Student: The target is a plasmid stabilization protein from an unclassified Sphingomonas: MILRWSQTARDDLTDILLHIAADDPAMALRFIDGLTTVGEALLDAPRGYPIVDGIRAKNIRRRSYRGYGLYYRVMGERLTILRVLHGARDVHSLLDKNPATD

The starting design is a nanobody: EVQLVESGGGLVQTGDSLRLSCAASGSTSGFEAYAWFRQAPGKQRELVARVNSRGSTSYADFAKVRFTISRDTAKQTVYLQMSSLRPEDTAVYYCAVAEDLLLYWGQGTQVTVSS

With each chain numbered sequentially, how does it sit?

Tutor: It lies against a helical surface. Binder A35, F37, R50 and L103 gather around target L18, while binder L101 meets target L13 and I32. Binder R50 and R54 form salt bridges with target D15 and D11, respectively. Every structure and binding verdict here comes from computation, not experiment.

Student: What does A98H do in CDR3?

Tutor: This candidate ranks far lower. Binder A98 only grazes target T14, and with histidine the nanobody cannot be placed reliably. The ring may not fit, but there are no new contacts to judge from.

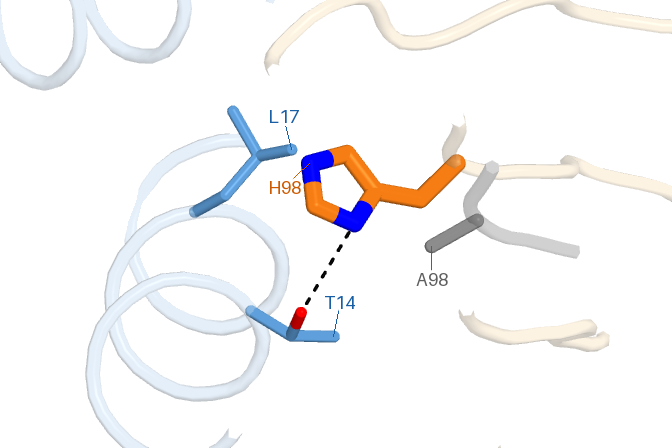
A98H near target T14 and L17, with the old side chain gray, the new one orange and target residues blue. Throughout, dashed lines are the polar contacts of just the one model drawn; the discussion ignores those that don't recur across predictions.

Student: And G30R, in CDR1?

Tutor: The ranking is essentially unchanged, so the start remains the baseline. Neither residue keeps a consistent contact with the target, and binder L103 loses its packing against target L18.

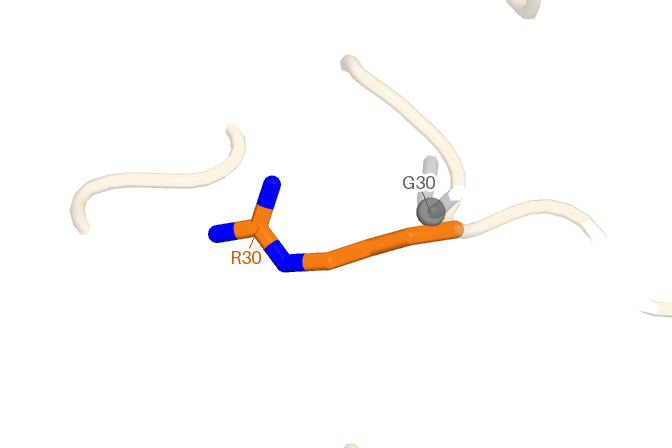
G30R, with no target residue near enough to draw.

Student: What about G30R together with N52L?

Tutor: The modelled interface improves, and both mutations enter the baseline. In CDR2, N52 only brushes target D11, whereas L52 rests against D11 and T14. Since G30R alone is neutral, leucine's added packing is the likely reason.

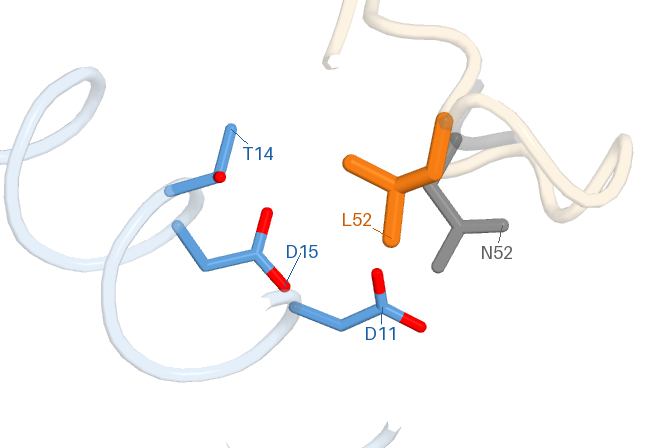
N52L beside target D11, T14 and D15.

Student: How does R50H fare in CDR2?

Tutor: It ranks worse. Histidine still lies against target L18, but the salt bridge to target D15 becomes a hydrogen bond. New packing of binder L47 against target L18 and H19 apparently cannot make up for the lost charge pairing.

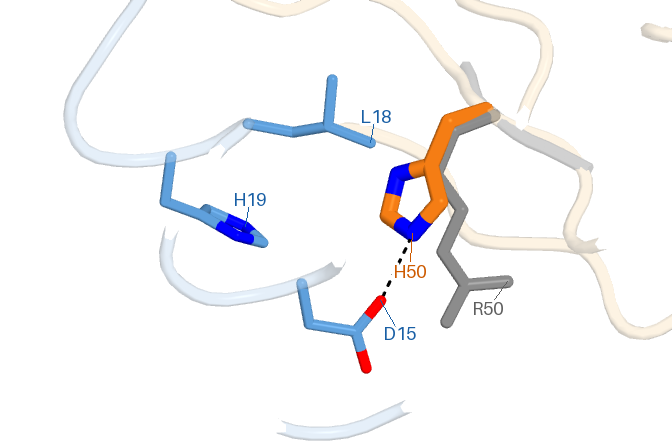
R50H with target D15, L18 and H19.

Student: Suppose L52N restores the asparagine, alongside A98V and E99I?

Tutor: That is a better predicted binder, and the baseline now carries G30R, A98V and E99I. Where A98 skims target T14 and L17, V98 nestles against both and L18, which binder L47 also reaches. N52 returns to brushing target D11, and neither residue at binder position 99 holds a contact. Valine's small, branched, nonpolar side chain plausibly fills a gap, though its effect is not separated from that of E99I.

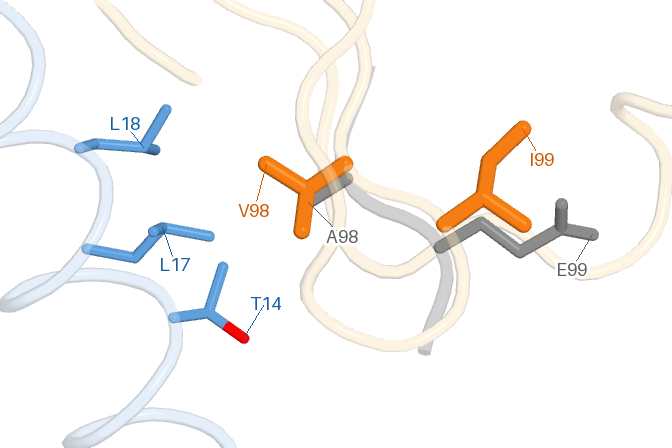
A98V and E99I with target T14, L17 and L18.

Student: What comes of R50L, L102V and L103I?

Tutor: The modelled interface deteriorates sharply. L50 keeps target L18 but cannot form the salt bridge with D15, and binder L47 slips off L18. Binder position 102 still grazes target L29, while I103 and L101 gain packing against target L17. The lost bridge is a reasonable suspect, although the mutations come together.

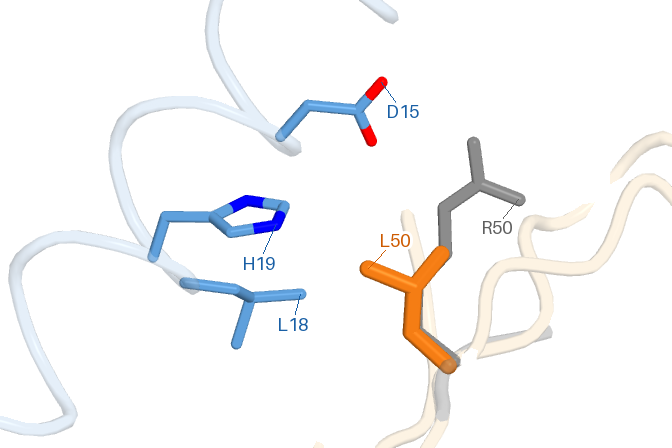
R50L near target D15, L18 and H19.

Student: And V98A, L101R and L103I, all in CDR3?

Tutor: They rank far worse. A98 only skims the target residues that valine covers. R101 keeps target I32 but loses L13, bringing charge to a nonpolar patch. I103 meets target L17 and A21, but binder L47 and W105 lose target L18 and P25, respectively. Poorer hydrophobic packing probably contributes, with no single mutation isolated.

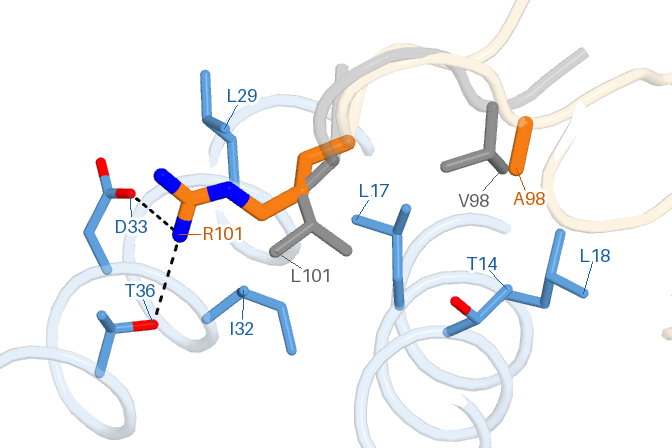
L101R and V98A amid target T14, L17, L18, L29 and I32.

Student: What does L103A do alone?

Tutor: It is computed to be strongly unfavorable. L103 makes only light contact with target L18, A21 and L29, and alanine just brushes L17. Binder L102 settles against target L29, but binder L47 and W105 again lose their packing. The leucine may support the surrounding interface more than its own contacts suggest.

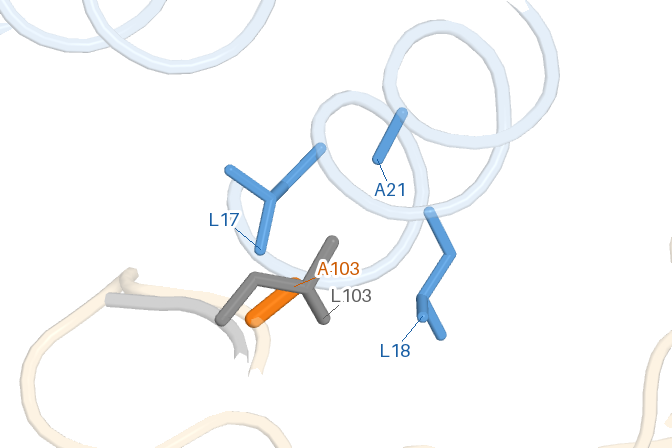
L103A beside target L17, L18 and A21.

Student: How about R50M with L102I?

Tutor: This candidate ranks much lower. Methionine lies along target D15 and L18 but has no charge for a salt bridge. Binder position 102 still skims target L29, and binder L47 loses target L18. This suggests that reaching D15 is no substitute for pairing with its charge, though L102I may contribute.

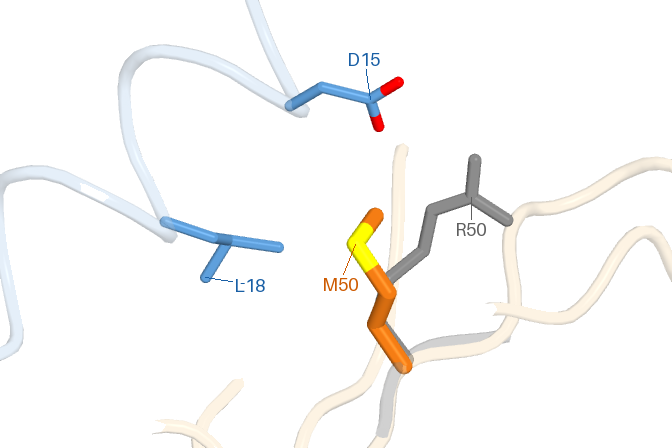
R50M with target D15 and L18.

Student: What happens with A35M in CDR1?

Tutor: It gives a far poorer predicted binder. A35 sits directly against target L18, and with methionine no dependable bound arrangement emerges. There is probably too little room for a long side chain.

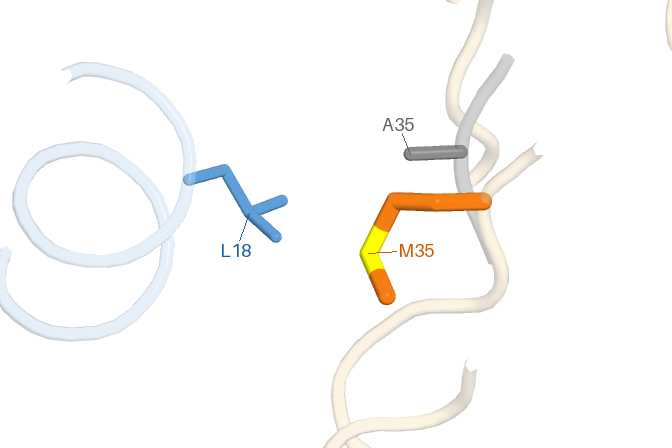
A35M next to target L18.

Student: And R54H, in CDR2?

Tutor: It ranks about level, so the baseline keeps R54. Histidine stays against target Q7 but gives up the salt bridge to D11, and binder W105 loses target P25. In this setting, the D11 bridge seems more dispensable than the one to D15.

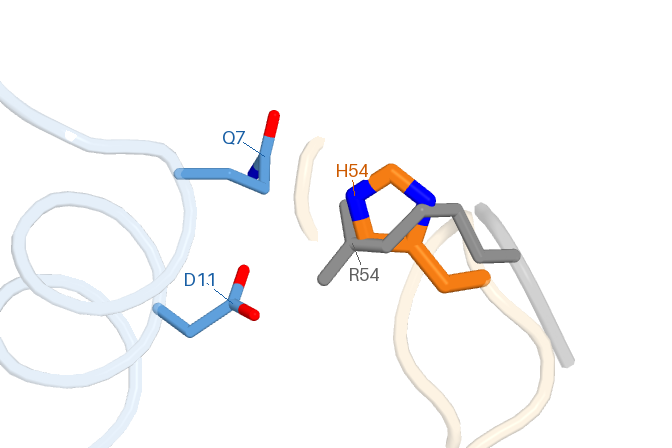
R54H beside target Q7 and D11.

Student: What of A33L, N52Q and R54N together?

Tutor: The combination is computed to be highly unfavorable. In the baseline, A33 grazes target T14 and L18, N52 brushes target D11, and R54 engages target Q7 and D11. The candidate has no trustworthy placement, so contacts cannot tell us which mutation is responsible.

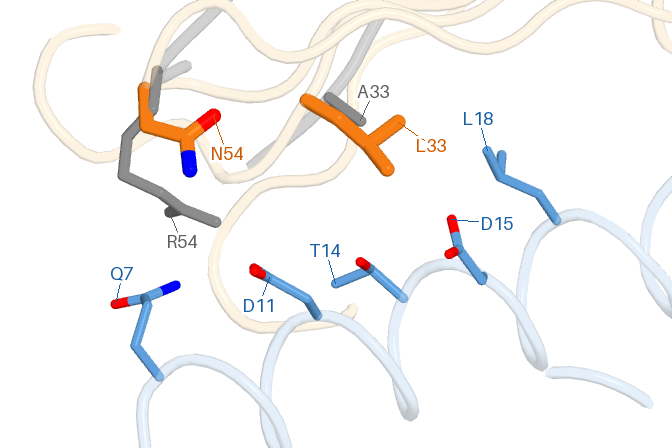
A33L and R54N with target Q7, D11, T14, D15 and L18.

Student: How does S29G fare in CDR1?

Tutor: It ranks higher and joins the baseline. Neither serine nor glycine holds a target contact, but neighboring binder R30 now hydrogen-bonds to target Q7 and leans against target R10, despite their like charges. Glycine's backbone freedom may let the loop settle into that position.

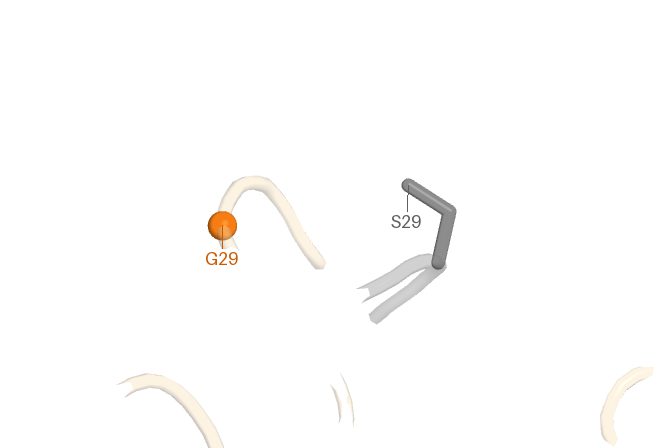
S29G, with the old binder overlaid on the new pose and no target residue near enough to draw.

Student: What about N52K, R54V and V98L?

Tutor: The modelled interface deteriorates greatly. K52 gains packing against target D11 and a salt bridge to D15. V54 keeps target Q7 but loses arginine's hydrogen bond to T8 and bridge to D11, while L98 keeps target T14 and L17 but loses L18. Elsewhere, binder F37 and L103 gain contacts, and E32, S53 and L101 lose some. An added salt bridge evidently does not offset the combined changes.

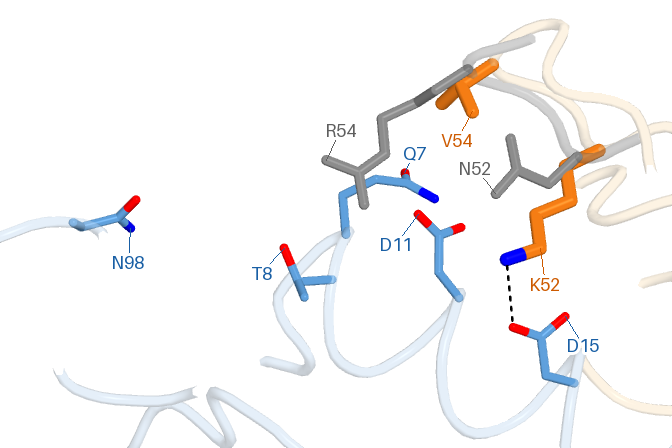
R54V and N52K near target Q7, T8, D11 and D15.

Student: And R54Y with L102V and L103W?

Tutor: That candidate ranks far worse. The baseline has R54's polar bonds and light contacts from L102 and L103, but the mutated complex is too uncertain to describe. The aromatic rings might crowd the interface, though that is only a guess.

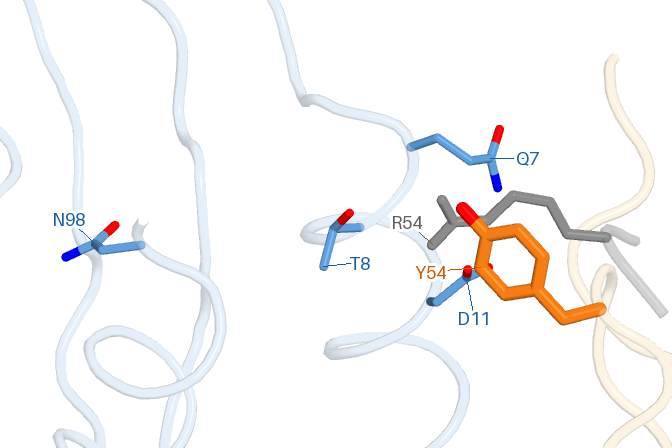
R54Y with target Q7, T8 and D11.

Student: What if R54Y comes with R50L?

Tutor: It is a much poorer predicted binder. L50 rests against target L18, and Y54 against target Q7 and D11, but both arginines' salt bridges and the hydrogen bond to target T8 disappear. Binder R30 and Q44 also lose hydrogen bonds, and L101 loses target I32, while L103 gains target L17. Removing both positive charges opposite the target's aspartates probably costs more than packing recovers.

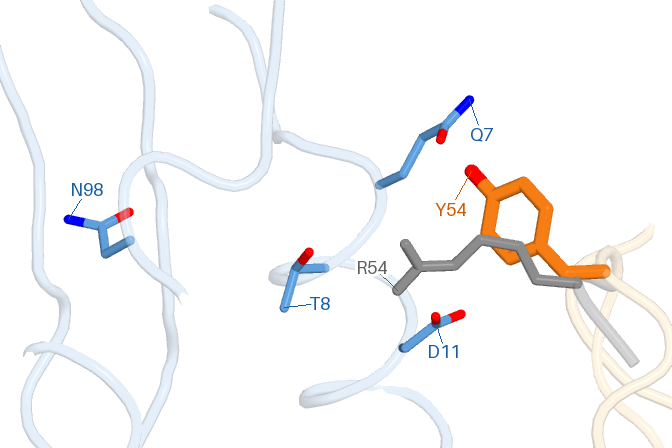
R54Y beside target Q7, T8 and D11.

Student: Which design comes out best overall?

Tutor: The one carrying S29G, G30R, A98V and E99I, which ranks far higher than the start and has a confidently predicted interface: EVQLVESGGGLVQTGDSLRLSCAASGSTGRFEAYAWFRQAPGKQRELVARVNSRGSTSYADFAKVRFTISRDTAKQTVYLQMSSLRPEDTAVYYCAVVIDLLLYWGQGTQVTVSS

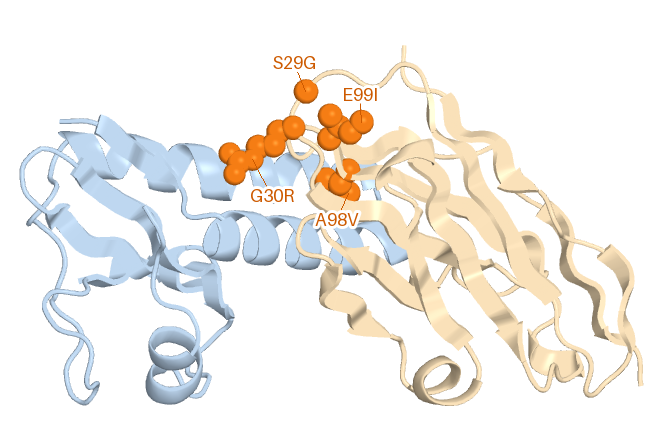
The final complex, with the target pale blue, the binder pale orange and side chains that differ from the start as orange spheres.

Student: So what does this target want from a binder?

Tutor: The predictions favor closely fitted nonpolar side chains around target L18: a small A35, an aromatic F37 and a compact V98, supported by L103. Binder L101 extends that cover to target L13 and I32, and W105 to target P25.

Among polar contacts, they most clearly favor a positive R50 opposite target D15, since every candidate replacing it ranks lower. Binder R54 engages target Q7, T8 and D11, though histidine is tolerated where tried. A flexible G29 appears to help binder R30 reach target Q7. Binder E32, Q44 and S53 add polar links to target R10, D23 and Q7, respectively, but are not tested by mutation.

The predictions argue against methionine at binder position 35, histidine at 98, alanine at 103 and losing the charge at 50. Less certainly, because it comes with other mutations, they also discourage arginine at 101.